# Mutating a minibinder against a bacterial DUF4398 domain-containing protein

The target is a DUF4398 domain-containing protein from bacteria.

Target sequence: MLKNSNTFLLFAAVLVFLAGCNSKPIHELILADTAIKAAQKAKADSLATDLYRKAENNFLRAKQDYREGYYDSCRNFADTARQTAEQAEYQALLKQSKMKGSESSDDYGSY

Starting binder: SLIEEIQEFLIFNKDDMDEDKVEKLVNILKKNIEKGDEGIKEIYEEDKDIMPEKIREAFEKALSQ

This is the structural model for those sequences.
């Protein structure tokens, strides 16, 4: 027979708060989607393909977990998708900058 | 909340929507954010004909509270 009513009451209260305080991570999905769109605008789908595909795959997993109610996992995948998409965008912009720089003079005499 | 339901609908459905319909729903979202709960009735009456069915039902539920 369980004797610790206060422990059960605290445990039950924590479960209710976790269920009630676990808000849907829609903002995390929006941030990930926005970052993927920005990466696509920078042409990361061709200039940083592996990173761009990784971002898309993590975003799809985040959306799947959201539909299944696995909100902590959804946040993790959405945050990964956002970060990876930002890396993909940066890589694409850097590659574009190097292509523009090599259209300059090929003067070698400085570092 | 009604803002969250519109955002959720956009995330999961915008790739299957005309760009014009996406823009209209984004404008509905902006109005809802700007006007708050007091503006829900005005937005519904103005835009109910252009809302996706799920979003229209969400507005109707909010108005019947």
């Amino acid at each position: 027979m369980l004797k610790n009513s206060n422990t059960f009451l605290l445990f039950a209260a924590v479960l209710v708060f976790l269920a009630g305080c676990n808000s849907k991570p829609i903002h995390e999905l929006i941030l990930a989607d926005t970052a993927i769109k920005a990466a696509q605008k920078a042409k990361a789908d061709s200039l940083a393909t592996d990173l761009y595909r990784k971002a898309e795959n993590n975003f799809l997993r985040a959306k799947q977990d959201y539909r299944e109610g696995y909100y902590d996992s959804c946040r993790n995948f959405a945050d990964t998708a956002r970060q990876t998409a930002e890396q993909a965008e940066y890589q694409a912009l850097l590659k574009q900058s190097k292509m523009k720089g090599s259209e300059s003079s090929d003067d070698y005499g400085s570092y | 909340s009604l803002i969250e339901e519109i955002q959720e609908f956009l995330i999961f459905n915008k790739d299957d929507m005309d760009e014009d319909k996406v823009e209209k729903l984004v404008n509905i979202l902006k109005k809802n954010i700007e006007k708050g709960d007091e503006g829900i009735k005005e937005i519904y009456e103005e835009d109910k004909d252009i809302m996706p069915e799920k979003i229209r039902e969400a507005f109707e539920k909010a108005l019947s509270q």

Every structure and outcome here comes from computed predictions, with no measured affinities behind them.

## 1. E8D and F12R

In the binder's first helix, Glu8 hydrogen-bonded to and rested against the target's Tyr66, while Phe12 nestled among target Leu29, Lys63, Tyr66 and Arg67. With E8D and F12R, predicted binding was greatly impaired. The variant could not be placed reliably. Arginine would bring positive charge beside the target's Lys63 and Arg67, and aspartate has less reach than glutamate, so either could have hurt.

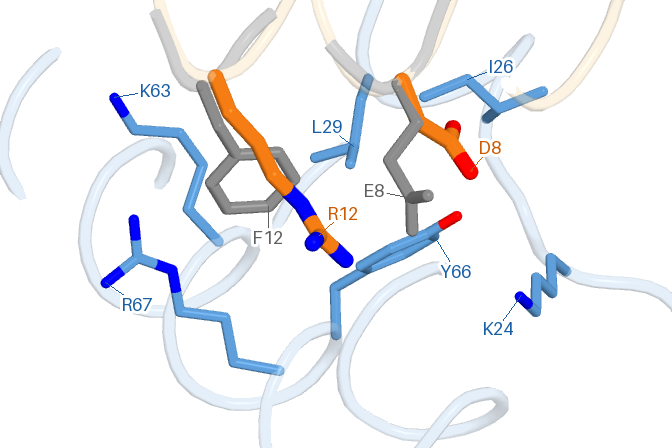
F12R and E8D laid onto the parent's pose, with old side chains gray, new ones orange and target residues, including Leu29, Lys63, Tyr66 and Arg67, blue. In every panel, a dashed line is a polar contact in that particular model; the discussion ignores those that don't recur across predictions.

## 2. E8R and F12L

The same binder positions, both touching target Tyr66, received E8R and F12L. This design was predicted to underperform the parent badly, and it had no dependable pose. Leucine kept position 12 hydrophobic but may have covered less surface than the ring, although the charge reversal at position 8 could equally have been responsible.

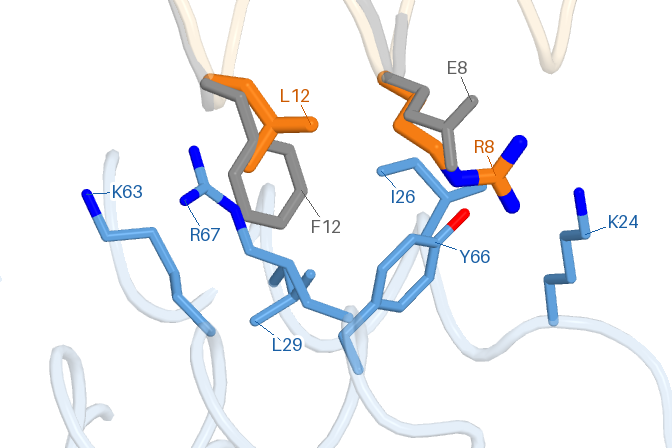
E8R and F12L overlaid on the parent's pose near target Leu29, Lys63, Tyr66 and Arg67.

## 3. Q7M and K14H

Binder Gln7 lay against target Ile30. Lys14, in the loop after the first helix, formed a salt bridge with target Asp33 but sat near the like-charged Lys37. The predicted outcome of Q7M with K14H was a loss. The binding mode became uncertain; a mostly neutral histidine probably gave up the salt bridge, but methionine's share was unknown.

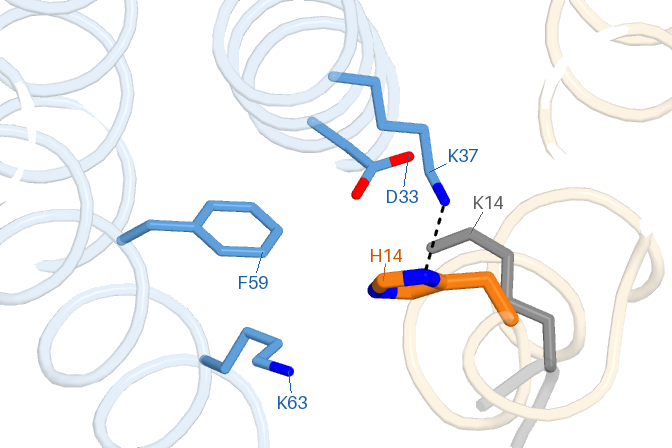
K14H with target Asp33, Lys37, Phe59 and Lys63.

## 4. E5R, K14P and E46K

Binder Glu5 and Glu46 had no lasting target contacts, whereas Lys14 paired with target Asp33. Given E5R, K14P and E46K, the binder was expected to bind far worse. No convincing complex emerged. Proline cannot donate a hydrogen bond, and the charge reversals may have suited this lysine-rich target face poorly.

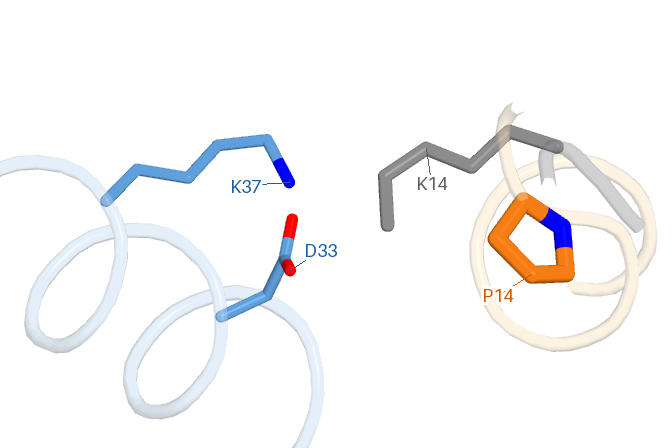
K14P beside target Asp33 and Lys37.

## 5. I11W and F12R

Binder Ile11 fitted among target Leu29, Ile30, Asp33 and Lys63, next door to Phe12 and its patch around target Tyr66. Predicted affinity after I11W and F12R turned out much lower, with no trustworthy pose. Tryptophan may have been too bulky for the isoleucine's space, but F12R had already featured in a large loss and might have sufficed.

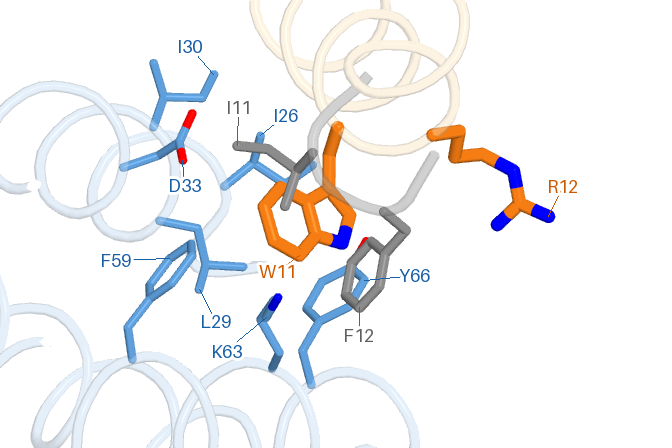
I11W and F12R among target Leu29, Ile30, Asp33, Phe59, Lys63 and Tyr66.

## 6. K14P, E23K and E38D

Of the binder residues replaced by K14P, E23K and E38D, only Lys14 consistently engaged the target, through Asp33. Against the parent, modelled binding was weaker. None of the new residues held a contact, so the missing polar link at position 14 was the simplest explanation, though it was not tested alone.

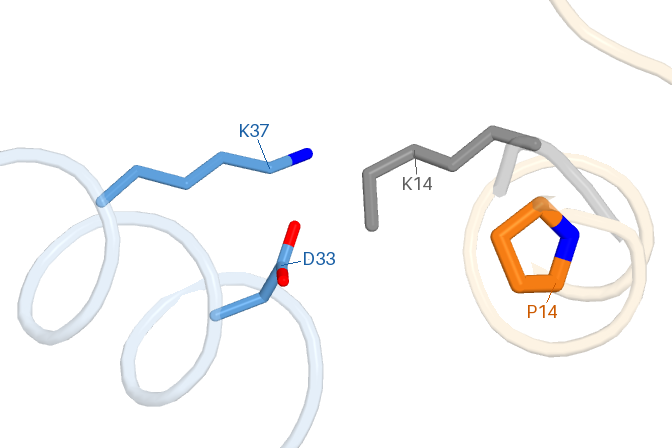
K14P shown with target Asp33 and Lys37.

## 7. E4L

Glu4, early in the binder's first helix, only grazed target Ile26. E4L enhanced predicted binding, and this design became the parent. Leu4 settled against Ile26, and binder Glu8 gained a salt bridge to target Lys24. A hydrophobic side chain was plausibly a better neighbour for isoleucine than a carboxylate, which prefers to stay in water.

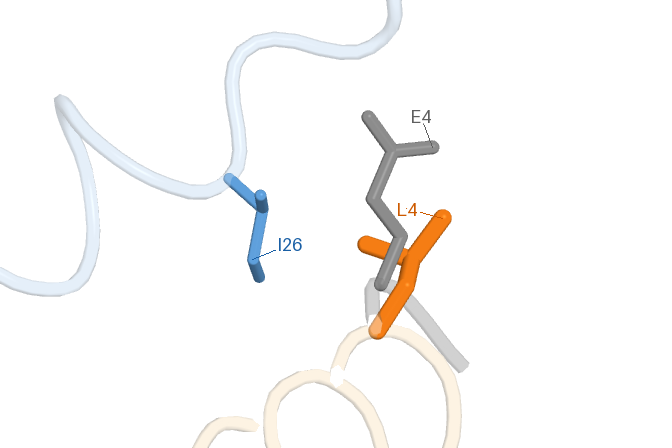
E4L next to target Ile26.

## 8. Q7E, I11Y and D15S

In the new parent, binder Gln7 touched target Ile26 and Ile30, Ile11 kept its place by target Leu29 and Ile30, and loop residue Asp15 formed a salt bridge with target Lys63. With Q7E, I11Y and D15S, the design fell far short of the parent in the predictions. Its pose was unresolved. Charge against isoleucines, a ring in a snug site and removal of a salt bridge were all possible causes.

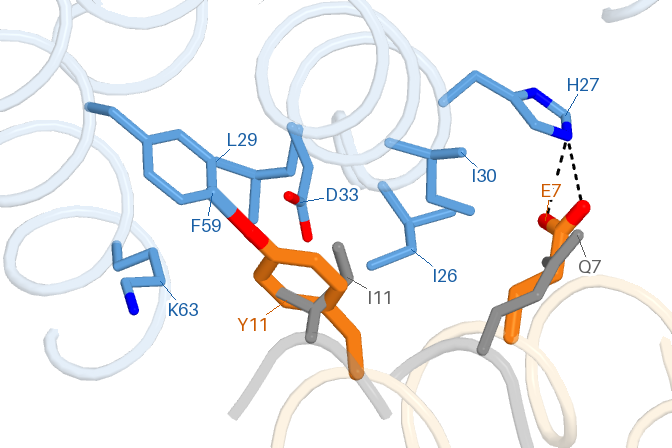
I11Y and Q7E near target Ile26, Leu29, Ile30, Asp33 and Lys63.

## 9. I3V, K14Q and I55V

Binder Ile3 and Ile55 had no regular target partners, and Lys14 still sat between an attractive Asp33 and a repulsive Lys37 on the target. The computed result of I3V, K14Q and I55V was an improvement, and all were carried forward. Gln14 hydrogen-bonded to both Asp33 and Lys37. A neutral amide can donate to an acid and accept from a lysine, which probably suited this mixed-charge spot. The valines made no steady contacts, but indirect help could not be excluded.

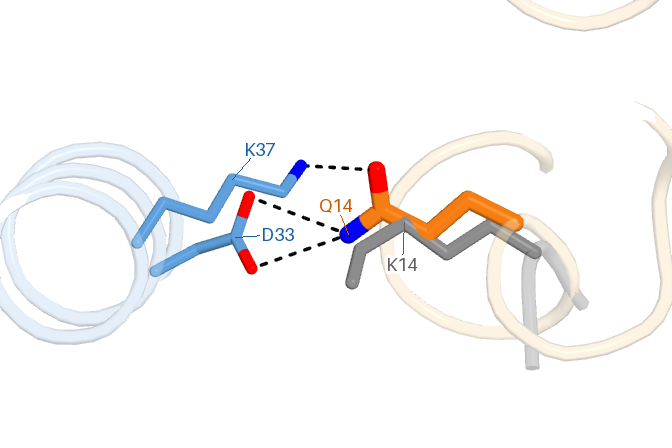
K14Q with target Asp33 and Lys37.

## 10. F9Y and I43V

Neither Phe9 in the binder's first helix nor Ile43 in its third stayed in touch with the target. With F9Y and I43V, the binder was predicted to bind better, making this the next parent.

The new residues also stayed off the target, but the pose moved. Binder Ile11 gained packing on target Phe59 and a backbone hydrogen bond to target Lys63. Binder Glu8 traded its polar links with target Lys24 and Tyr66 for contact with Ile26, which binder Gln7 left. Altered packing within the binder may have reseated it, though neither mutation could be credited individually.

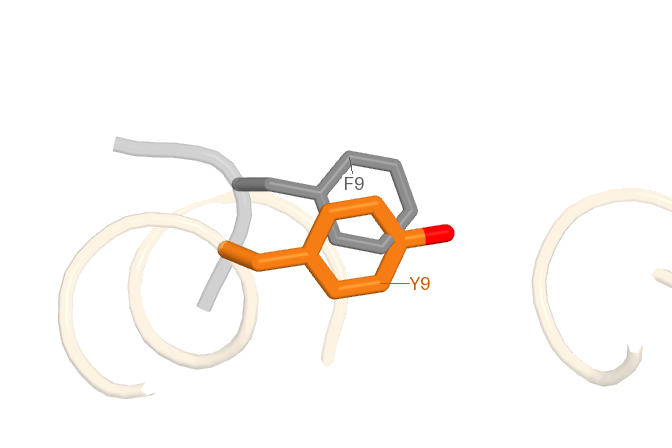
F9Y, with no target residue close enough to draw.

## 11. Q7L

Binder Gln7 now rested on target Ile30 alone. Computed affinity following Q7L was much lower. Leu7 still touched Ile30, but the binder shifted: Ile11 lost target Phe59 and its backbone bond to target Lys63, and binder Asp47 lost a salt bridge with target Lys41. Binder Glu8 regained its hydrogen bond to target Tyr66. Unlike at position 4, putting leucine beside an isoleucine did not pay, perhaps because only glutamine fitted the parent's seating.

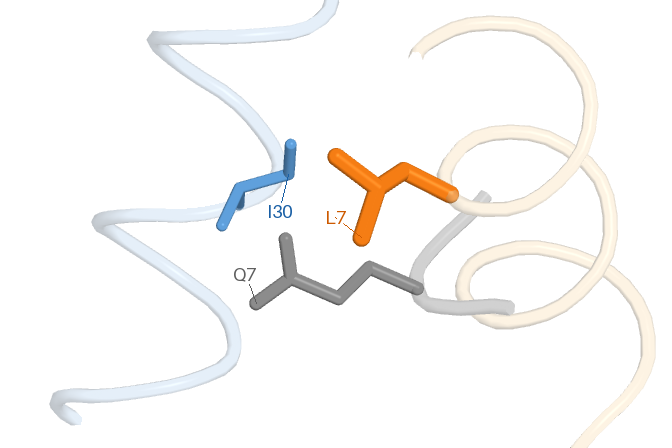
Q7L against target Ile30.

## 12. D47A and I50N

In the binder's third helix, Asp47 paired with target Lys41, and Ile50 lay across target Lys37, Gln40 and Lys41. D47A with I50N was predicted to be far weaker than the parent. Ala47 made no lasting contact and Asn50 merely brushed Lys41. The first helix reverted to its older contacts, with Ile11 losing target Phe59 and its backbone bond. This suggested that the third helix helped hold the first in position.

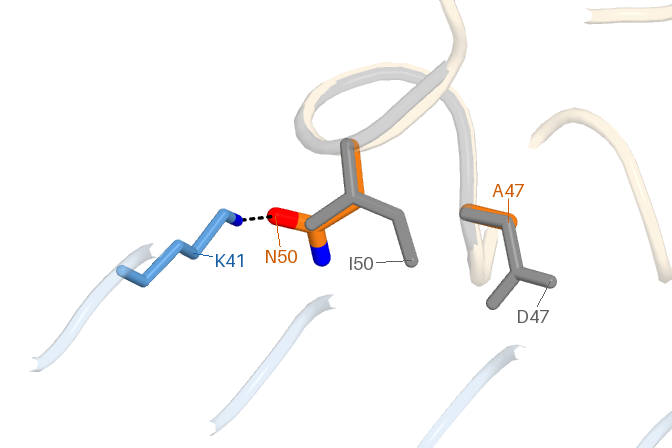
I50N and D47A near target Lys41, with the parent laid onto the new pose.

## 13. L4M, F12Y and I50M

Binder Leu4 touched target Ile26, Phe12 occupied the patch around target Tyr66, and Ile50 covered the one around target Lys41. L4M, F12Y and I50M brought a large impairment in predicted binding and left no reliable pose. Each swap looked conservative, yet an extra hydroxyl or more flexible side chains may have spoiled the fit. The culprit could not be identified.

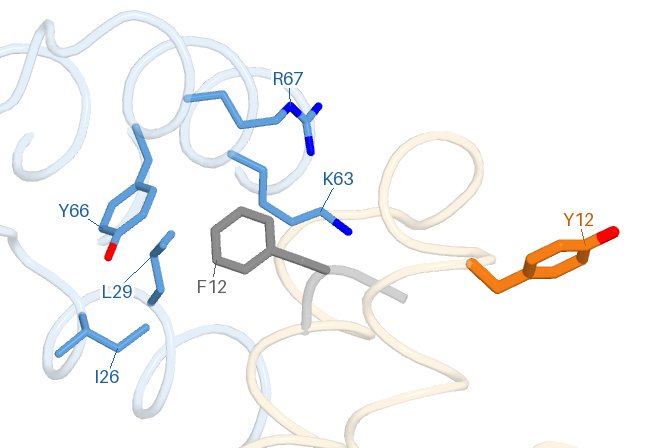
F12Y laid onto the parent's pose near target Leu29, Lys63, Tyr66 and Arg67.

## 14. I50D

I50D alone replaced the binder isoleucine that lay on target Lys37, Gln40 and Lys41. The design was predicted to underperform the parent. Despite those lysines, Asp50 found no steady partner, and the pose shifted, restoring binder Glu8's old polar links while undoing Ile11's newer contacts. Ile50 had probably been packing on the lysines' hydrocarbon stems, a role that opposite charge could not fill.

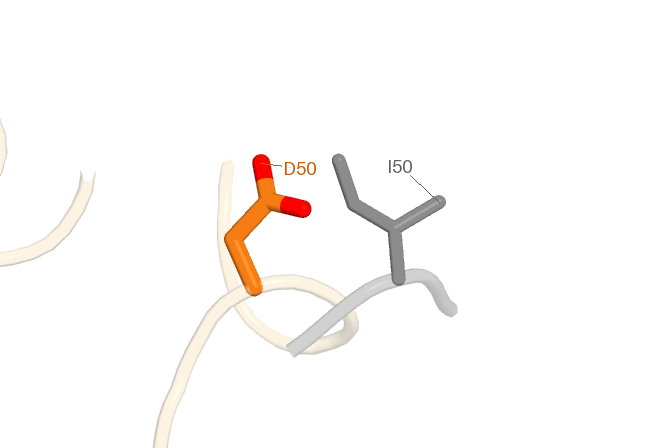
I50D with the parent laid onto the new pose and no target residue close enough to draw.

## 15. Q7Y, E23K and E46K

Binder Gln7 contacted target Ile30, Glu23 had no steady partner, and Glu46 skimmed target Lys41. The modelled outcome of Q7Y, E23K and E46K was a large loss. Tyr7 kept Ile30 and binder Glu8 recovered its bond to target Tyr66, but binder Ile11, Asp47 and Ile50 lost target Phe59, Lys41 and Lys37, respectively. The resemblance to Q7L pointed to position 7, although binder Lys46 might also have repelled target Lys41.

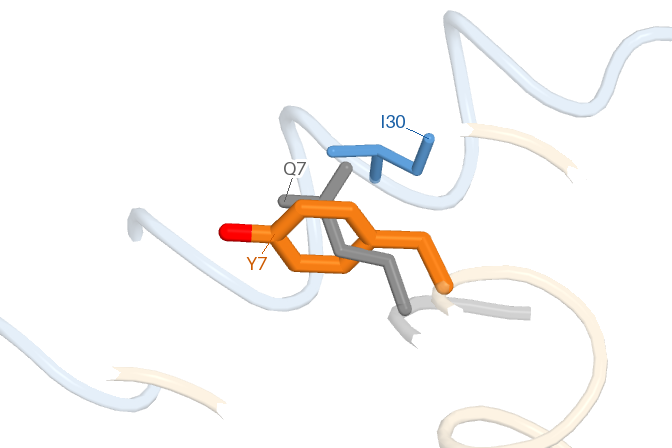
Q7Y beside target Ile30.

## 16. Q14P and I50T

Binder Gln14 hydrogen-bonded to target Asp33 and Lys37, and Ile50 leaned on that same lysine and on target Gln40 and Lys41. Given Q14P and I50T, the binder was expected to bind much worse. No credible pose remained. Losing the amide and shrinking the hydrophobic side chain probably weakened the hold around target Lys37 from both positions.

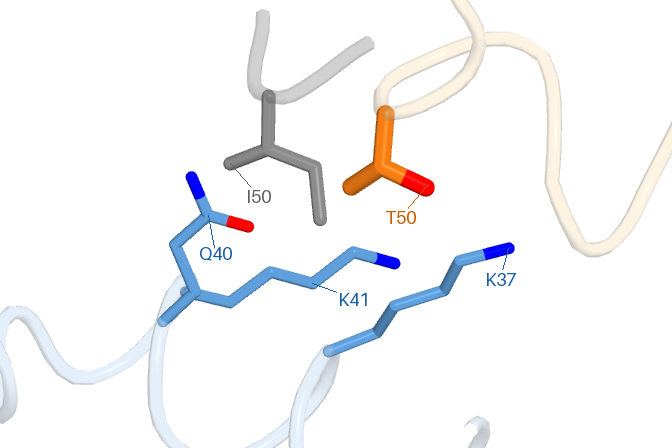
I50T with target Lys37, Gln40 and Lys41.

## 17. L4N and E8P

Binder Leu4 and Glu8 both rested on target Ile26. Predicted affinity following L4N and E8P was essentially unchanged, so the parent was kept. Asn4 let go of the target, Pro8 maintained contact with Ile26, and binder Gln7 gained hydrogen bonds to target Asp33 and Thr34. Those bonds may have offset the lost leucine contact, and Glu8's charge seemed dispensable in this setting.

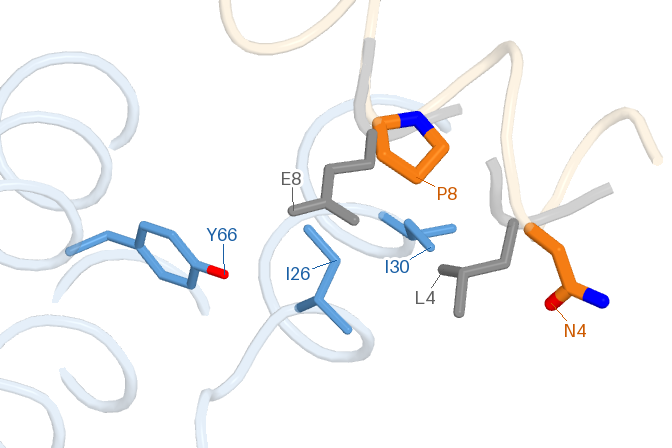
E8P and L4N near target Ile26, Ile30 and Tyr66.

## The best design and what the target wants

Design 10 was the best overall. It carried I3V, E4L, F9Y, K14Q, I43V and I55V, had a confidently modelled interface, and was predicted to bind far better than the starting binder.

Final binder: SLVLEIQEYLIFNQDDMDEDKVEKLVNILKKNIEKGDEGIKEVYEEDKDIMPEKVREAFEKALSQ

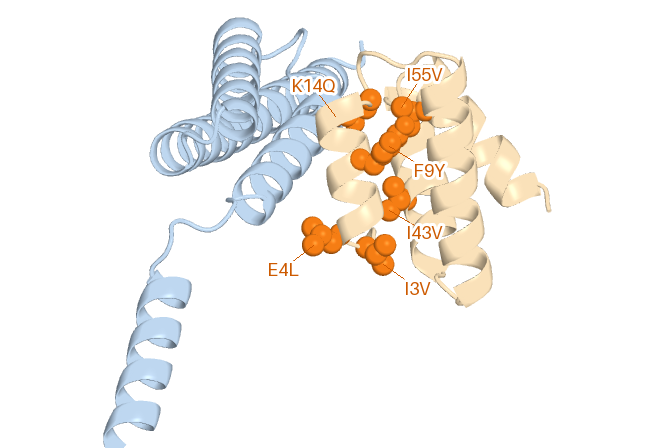
The final complex, with the target pale blue, the binder pale orange and side chains that differ from the start as orange spheres.

The predictions favored a hydrophobic centre on the binder's first helix: Ile11 against target Leu29, Ile30, Asp33, Phe59 and Lys63, and Phe12 against target Leu29, Lys63, Tyr66 and Arg67. Every design that replaced either fared much worse, though always with other mutations present. Leucine at binder position 4 suited target Ile26 better than glutamate, but positions 4 and 8 showed some tolerance when changed together.

Neutral amides were favored at binder position 7, on target Ile30, and position 14, bridging target Asp33 and Lys37. On the third helix, the predictions preferred Ile50 lying across target Lys37, Gln40 and Lys41, with Asp47 paired to Lys41.

They argued against leucine or tyrosine at binder position 7, large aromatics at 11, arginine at 12, proline at 14 and small polar or acidic residues at 50. Of these, only Q7L and I50D were tested alone, and both showed that a side chain chosen to match its nearest neighbours can still unsettle the modelled pose of the whole binder.